Editing a nanobody against a molybdenum-pterin-binding protein

Target, the molybdenum-pterin-binding protein from the Terrabacteria group: MKLSAGNQFAGTVAKVSEGAVNGIVSIDVNGTIVSSTISMSAIRELGLEPGKKAYAVVKATDVMVGRGEHLALSARTDNVREHHPEKI

Starting nanobody, numbered sequentially along its chain: QVQLQESGGGLVQAGGSLRLSCAASGRTSSIDYMGWFRQAPGKEREFVATILLITGKPYYTDSVKGRFTISRDNAKNTVYLQMNSLKPDDTAVYYCAALSLSDGSVRLPSRYDYWGQGTQVTVSS

Folding the sequences together gives this model.
């Protein structure tokens, strides 16, 4: 399968957190965990479970760049100072 | 919550071996990785090894590859660090740590939610 997105990171499924309609698939890319929220039907169709090979695919325009050790991501729910990140 | 208890530290001559153990108790179903970090006096805590509990996939820092082996026994909620060919530079307090699912590097201490109290490893020359 070929995709137009240039950022394709080969990894292994570390965890699938199922919900009623959607699930969270966490992919271990050489020790970096990248998560995606997708439908439960897609999870079943792709056969995603821990240990399976999978790609984390990201459009270049969705990649943010930060420097240093103090990057704070406003989308995290446990970072509640002055932002309300979207719930998962 | 999760509690972590290390054991197996001690004094050993260079070239020797030790096996560290870390037993997890409490809500252990919530943890995904368990691993080891170490801190020598005057230095920052550094990554040593970690293992994904569900699959057994390990990661190591470069300086311990080929000498240290991390393993797990999920029935006992325990991970082990077999340390062979020990060097004086391996002298440190070794901390067991556990990571609940979070995005980012499993090599970073800031990602680990639970920590043991540490066990001293001293390698004499």
């Amino acid at each position: 399968m070929k995709l137009s997105a240039g950022n394709q990171f080969a990894g292994t499924v570390a965890k699938v957190s199922e919900g009623a309609v959607n699930g969270i698939v966490s992919i271990d890319v050489n020790g970096t965990i990248v998560s995606s929220t997708i439908s439960m039907s897609a999870i079943r169709e792709l056969g995603l479970e821990p240990g399976k090979k999978a790609y984390a695919v990201v459009k270049a325009t969705d990649v943010m760049v930060g420097r240093g050790e103090h990057l704070a991501l406003s989308a995290r729910t446990d970072n509640v100072r002055e932002h309300h990140p979207e719930k998962i | 919550q999760v509690q972590l208890q290390e054991s197996g530290g001690g004094l050993v001559q260079a070239g020797g071996s030790l096996r560290l153990s870390c037993a997890a108790s409490g809500r252990t179903s919530s943890i995904d990785y368990m691993g080891w970090f170490r801190q020598a006096p005057g230095k920052e805590r550094e990554f040593v090894a970690t293992i994904l509990l569900i699959t057994g996939k390990p990661y190591y820092t470069d300086s311990v590859k080929g000498r240290f082996t991390i393993s797990r026994d999920n029935a006992k909620n325990t991970v082990y660090l077999q340390m062979n060919s020990l060097k004086p530079d391996d002298t440190a307090v070794y901390y067991c740590a556990a990571l609940s699912l979070s995005d980012g590097s499993v090599r970073l201490p800031s990602r680990y939610d639970y920590w043991g109290q540490g066990t001293q490893v001293t390698v004499s020359s």

Every structure and binding effect described here is a computer prediction, not a measurement.

1. Q: With the starting nanobody as the baseline, what do G104->S, S105->Y and V106->L do in CDR3? A: The variant is predicted to bind far worse, and it has no reliable pose. In the baseline, G104 and V106 form backbone-to-backbone hydrogen bonds with target I33 and G31, V106 packs against both, and S105 only brushes the surface. Such pairing holds the chains close, so larger side chains may not fit.

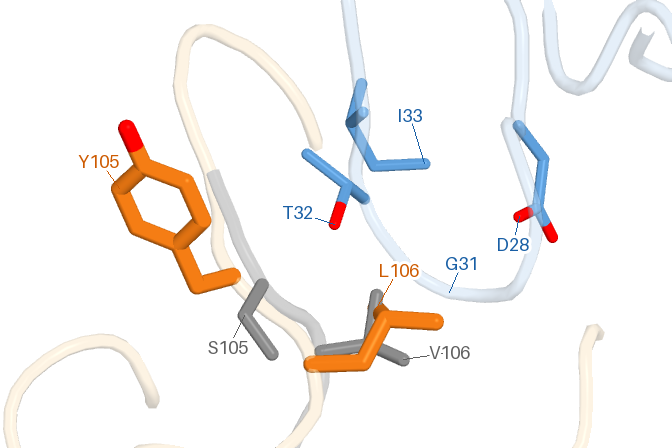
S105->Y and V106->L laid onto the earlier design's pose near target D28, G31, T32 and I33, with old side chains gray, new ones orange and target residues blue. Dashes in these pictures mark polar contacts in a single prediction; the text counts only contacts that most of the models share.

2. Q: How does the nanobody fare with Y33->R in CDR1, L52->M in CDR2 and G104->I? A: It is expected to be a much weaker binder. The baseline's Y33 hydrogen-bonds to target D28 and packs against target I33, while its L52 rests on target A14. Arginine could in principle pair with D28, but no dependable pose emerges to show it. The branched isoleucine at 104 may crowd the backbone pairing.

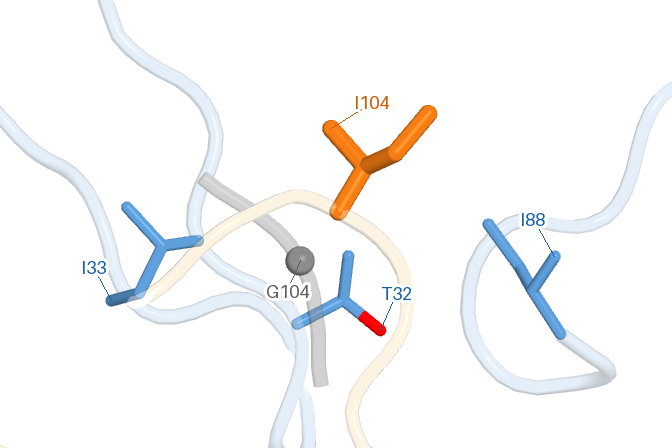
G104->I with target T32, I33 and I88.

3. Q: What about L52->Y together with D103->N and G104->W in CDR3? A: By the score, this is far inferior, again without a trustworthy pose. The baseline's D103 hydrogen-bonds to the side chain and backbone of target S35. Asparagine is a modest change there, whereas both new aromatic rings add considerable bulk where the nanobody already meets the target, at A14 and I33.

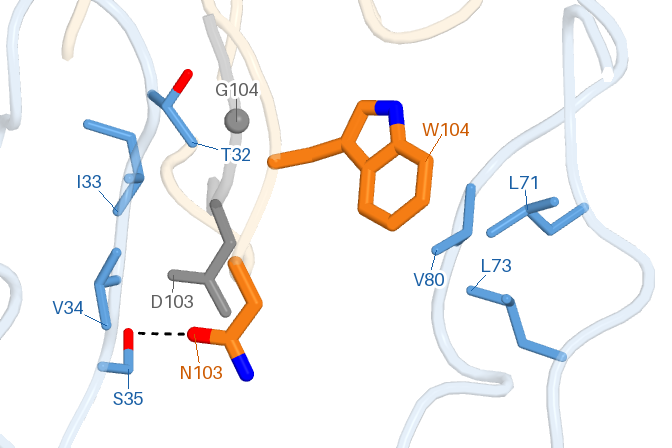
G104->W and D103->N among target T32, I33, V34, S35, L71, L73 and V80.

4. Q: What happens with the hydrophobic set Y33->I, L52->M and G104->L? A: Predicted binding is far worse, and the placement is uncertain. Isoleucine cannot make the tyrosine's hydrogen bond to target D28. All the variants so far replace G104, which suggests that lying against the target's I33 strand takes glycine's small size or backbone freedom. That edit never comes alone, so this remains an inference.

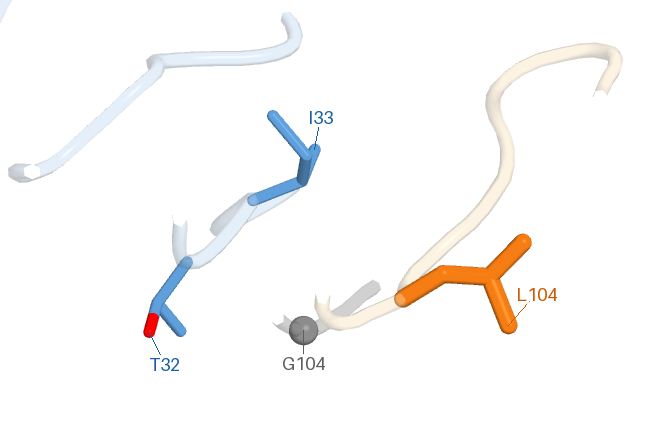
G104->L beside target T32 and I33.

5. Q: What follows from S100->N and S102->I in CDR3? A: The pair is predicted to bind better and becomes the baseline. S100 had no lasting contact, but the longer N100 accepts a hydrogen bond from target K15. S102 only grazed target I33, whereas I102 packs against target R76 and bonds through its backbone to target S35. As the pose shifts, the nanobody's T55 meets target P50 and its D103 loses a bond to S35. Either edit could be responsible for the gain.

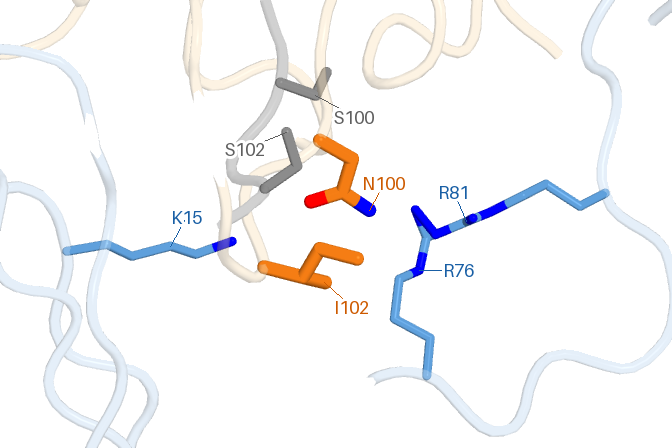
S102->I and S100->N with target K15, R76 and R81.

6. Q: What is the effect of Y59->L in CDR2, with D103->T and Y112->R in CDR3? A: A weaker binder is expected, so the baseline stays. Y59 lay across target D28, N30 and G31, hydrogen-bonding to D28 and the G31 backbone. Leucine, lacking the ring and hydroxyl, keeps only the packing on N30. T103 gains a bond to target I33's backbone, and position 112 has no steady contact either way. The shifted pose also separates the nanobody's T55 from target P50, and its L101 from target K15.

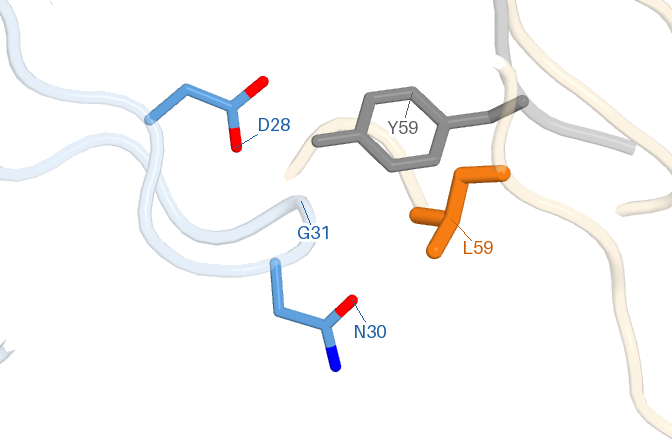
Y59->L beside target D28, N30 and G31.

7. Q: How do D32->V in CDR1 and R111->W in CDR3 compare with the baseline? A: They are inferior by the score and are dropped. The nanobody's D32 formed a salt bridge with target K15, which valine trades for packing on target A14. R111 sat near the like charge of target R76, while W111 rests against target R81. The pose moves, and the nanobody's T55 leaves target P50. Here the new packing apparently does not repay the losses.

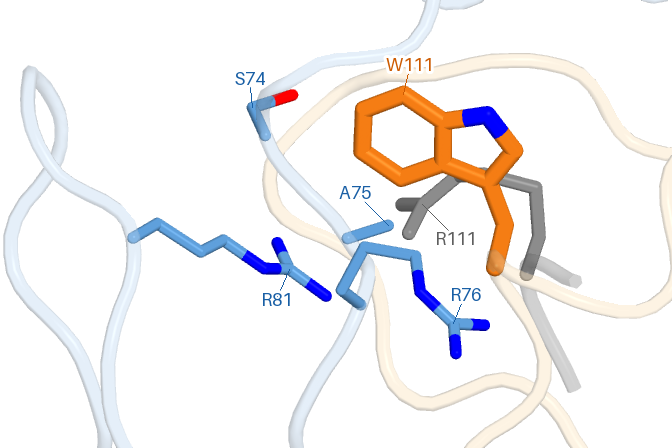
R111->W near target S74, A75, R76 and R81.

8. Q: And if R111->W is paired with I54->V in CDR2? A: Predicted binding is about the same, and the baseline is unchanged. Valine still packs on target P50, as isoleucine did. In a shifted pose, W111 replaces the like-charge encounter with packing and a backbone hydrogen bond to target R76. The nanobody's L101, I102 and R107 add bonds to target K15, S26 and N30, respectively. The contacts do not explain why this brings no gain.

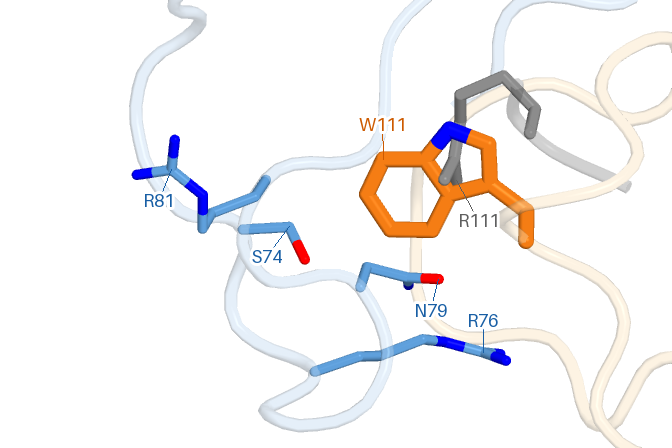
R111->W near target S74, R76, N79 and R81.

9. Q: What comes of T55->V in CDR2, plus S105->H and R111->W in CDR3? A: This is expected to be a stronger binder, and all three edits enter the baseline. Valine swaps threonine's hydroxyl for a methyl and packs on target G51 as well as P50. Where serine hardly reached, H105 packs on and hydrogen-bonds to target T32. W111 lies against target R81, removing the like-charge pairing with R76. The pose adjusts, adding bonds from the nanobody's L101 backbone to target K15 and its R107 to target N30. No edit can be credited alone.

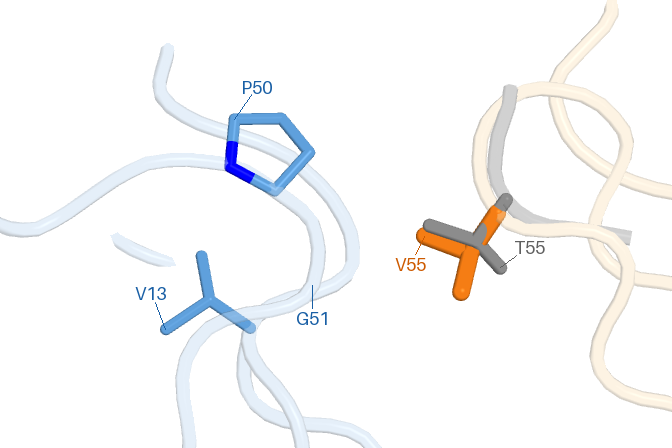
T55->V beside target V13, P50 and G51.

10. Q: Where do I54->V and the CDR3 edits L101->P and L108->R lead? A: The variant is about level by the score and is not kept. V54 touches target G51 as well as P50. Proline retains leucine's backbone bond to target K15 and packing on target I33, but gives up packing on K15 and S26. Position 108 has no steady partner. The nanobody's I102 moves its backbone bond from target S35 to S26, and its H105 stops packing on target T32. Gains and losses may cancel.

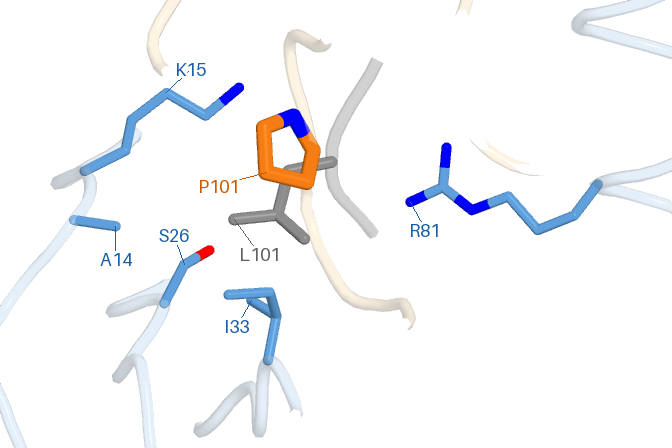
L101->P with target A14, K15, S26, I33 and R81.

11. Q: What do Y59->D, W111->N and, in CDR3, D113->Y bring? A: The design is predicted to bind much worse. Aspartate at 59 abandons the tyrosine's network, only skimming target G31, and may be repelled by target D28. Target R81 loses both the packing of W111 and a salt bridge with D113. In the altered pose the nanobody's K57 pairs with D28, but its L101, I102 and R107 each lose a hydrogen bond. The baseline stands.

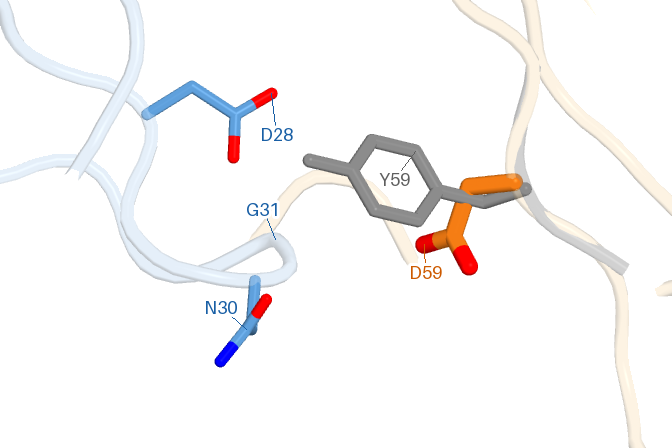
Y59->D beside target D28, N30 and G31.

12. Q: How does CDR3 respond to H105->S, L108->D and W111->D? A: The result is inferior by the score and is set aside. Serine gives up histidine's bond and packing with target T32. Aspartate at 111 might be expected to attract target R81, yet it loses the tryptophan's contact there and only grazes target H83. D108 finds no partner, and the nanobody's L101 loses its backbone bond to target K15. The smaller side chains seem to lack the reach.

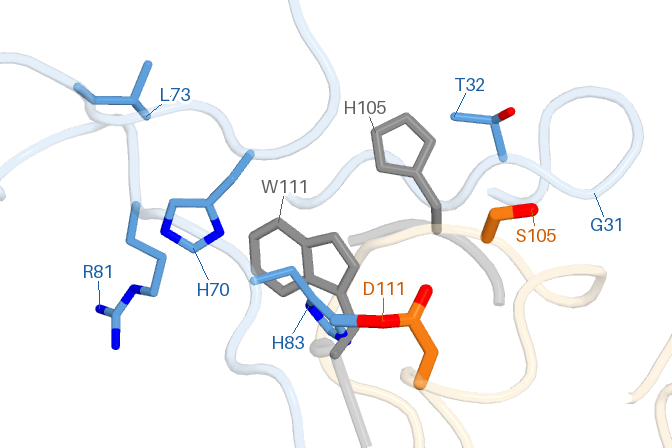
W111->D and H105->S with target G31, T32, H70, L73, R81 and H83.

13. Q: What changes with K57->R in CDR2, L101->I and D103->Q? A: Binding is predicted to be roughly unchanged, so the baseline remains. R57 hydrogen-bonds to target T12, where lysine had sat near a like charge. I101 keeps leucine's contacts with target K15 and I33 but not S26, and Q103 bonds to target S35 as aspartate did. With the pose shifted, the nanobody's V55 leaves target G51 and its I102 bonds to target S26 instead of S35. These look like even trades.

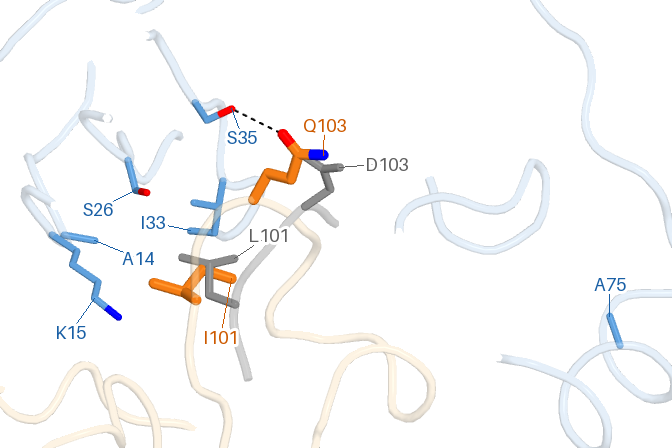
L101->I and D103->Q with target A14, K15, S26, I33, S35 and A75.

14. Q: What results from V55->T, I102->S and W111->I? A: A far weaker binder is expected, and it is discarded. The more polar T55 scarcely meets target P50 and G51, S102 loses the backbone bond to target S35, and I111 no longer contacts target R81. The pose changes, and the nanobody's L101 and R107 lose bonds to target K15 and N30. Since serine has the same backbone groups, isoleucine at 102 probably helps by positioning the loop.

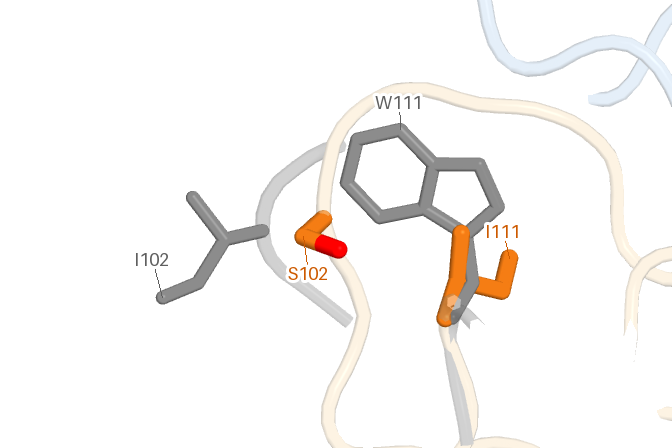
I102->S and W111->I with the old binder laid onto the new pose, and no target residue near enough to draw.

15. Q: What if D32->V is combined with L101->P and L108->R? A: The combination is superior by the score and becomes the baseline. V32 gives up the salt bridge but packs on target A14 and K15. P101 keeps the backbone bond to K15 and packing on target I33, and R108 just brushes target H70. In the shifted pose, the nanobody's Y33, L52 and I54 gain packing on target A14, T12 and G51, respectively, though its I102 and R107 lose bonds to target S35 and N30. These edits appeared in steps 7 and 10 without a gain, so their value seems to depend on context.

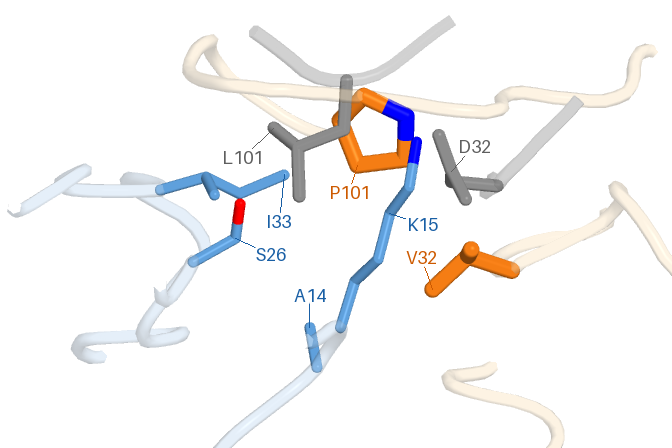
L101->P and D32->V with target A14, K15, S26 and I33.

16. Q: How do the CDR3 edits L99->T, I102->V and R107->F turn out? A: The variant is predicted to bind far worse and is not adopted. T99 loses a faint touch on target I33, while V102 preserves the backbone bond to target S26. Phenylalanine packs on target G31 but cannot donate arginine's hydrogen bond to the target's N30 backbone. The nanobody's L52 gains packing on target D28, but its Y33 leaves target A14 and its P101 loses the bond to target K15. The lost hydrogen bonds plausibly matter most.

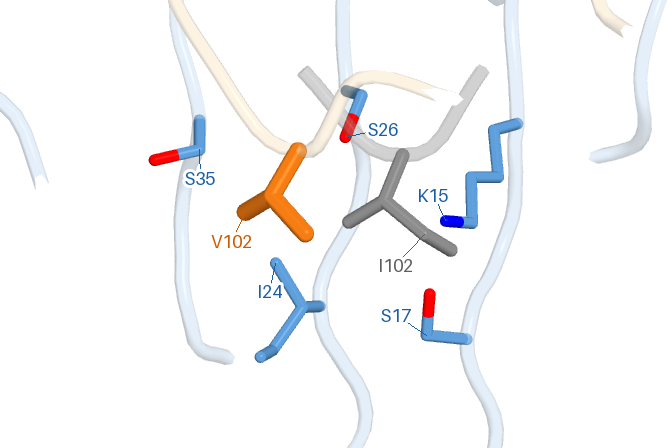
I102->V with target K15, S17, I24, S26 and S35.

17. Q: What about V55->T, R108->L and W111->R? A: Predicted binding is worse, leaving the baseline in place. V55 packed on target T12 and G51, which threonine hardly reaches. Position 108 loses its light touch on target H70, and position 111 its own on target R81 and K87, where arginine brings a like charge. The nanobody's H105 gains a bond to target T32, apparently too little to compensate.

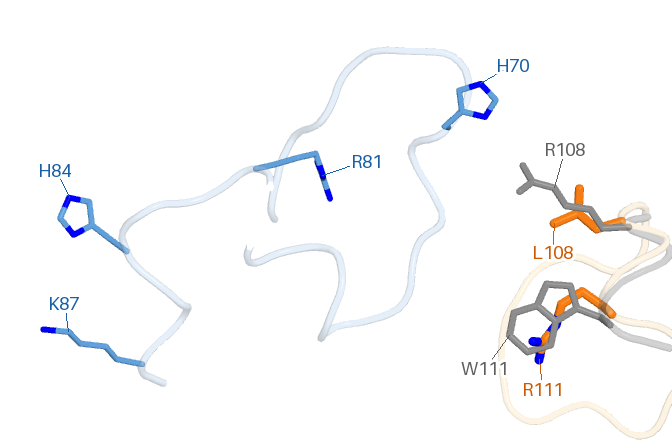
W111->R and R108->L with target H70, R81, H84 and K87.

18. Q: What do N100->R, P101->Q and Y112->F do within CDR3? A: The design is far inferior by the score and is not kept. Both N100 and P101 hydrogen-bonded to target K15, and neither replacement does. Arginine puts a positive charge near that lysine, while glutamine lacks proline's rigidity and only grazes target I33. F112, like the tyrosine, has no steady contact. The nanobody's Y33 shifts its packing from target A14 to D28, and its R107 gains a bond to target N30.

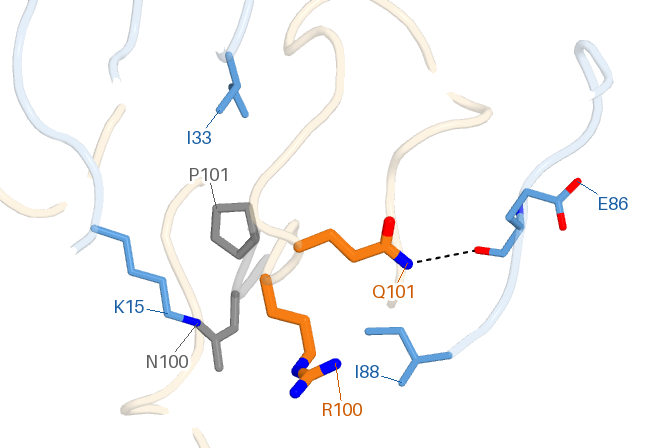
P101->Q and N100->R with target K15, I33, E86 and I88.

19. Q: How does the nanobody do with Y33->F, D103->Y and V106->D? A: It is expected to be a much weaker binder, with no credible pose. Phenylalanine lacks the hydroxyl that bonded to target D28. Aspartate puts a charge where V106 packed against target G31 and I33, and tyrosine adds bulk where D103 only skimmed target I33 and S35. Any of these could disrupt the interface, and the baseline stays.

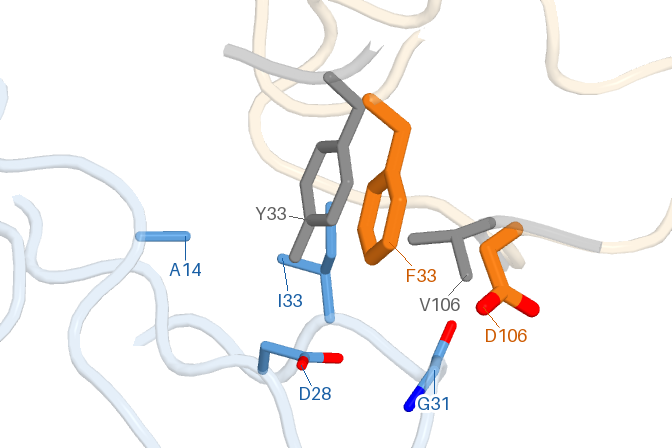
Y33->F and V106->D with target A14, D28, G31 and I33.

The best design overall comes from step 15 and carries D32->V, T55->V, S100->N, L101->P, S102->I, S105->H, L108->R and R111->W. It is predicted to bind far better than the starting nanobody, with a confidently modelled interface.

Final nanobody: QVQLQESGGGLVQAGGSLRLSCAASGRTSSIVYMGWFRQAPGKEREFVATILLIVGKPYYTDSVKGRFTISRDNAKNTVYLQMNSLKPDDTAVYYCAALNPIDGHVRRPSWYDYWGQGTQVTVSS

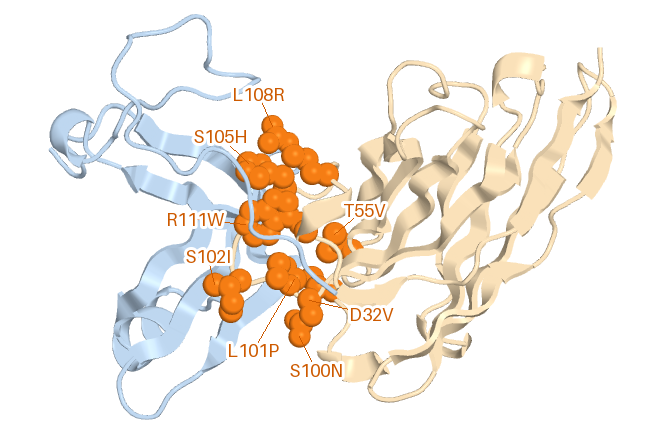
The whole final complex, with the target pale blue, the nanobody pale orange and side chains that differ from the start as orange spheres.

What does this target want from a binder? The predictions favor a CDR3 that pairs its backbone with target G31 and I33, using glycine at 104 and a compact hydrophobic valine at 106. They favor tyrosines at nanobody positions 33 and 59, whose rings pack while their hydroxyls reach target D28, and arginine at 107 for the target's N30 backbone. Target K15 suits a neutral acceptor, asparagine, at 100 and a backbone bond from 101, where proline, leucine and isoleucine all fit. Isoleucine at 102 goes with a backbone bond to target S26 or S35.

Around that core, the predictions favor nonpolar side chains at nanobody positions 52, 54 and 55, and in the final setting 32, to cover target T12, A14, P50 and G51. Histidine at 105 and tryptophan at 111 accompany the better designs. They disfavor replacing G104, removing either tyrosine's hydroxyl, placing acids at 59 or 106, and putting positive charges at 100 or 111, near the target's basic residues. Because every step combines edits, these preferences are inferred from patterns across variants.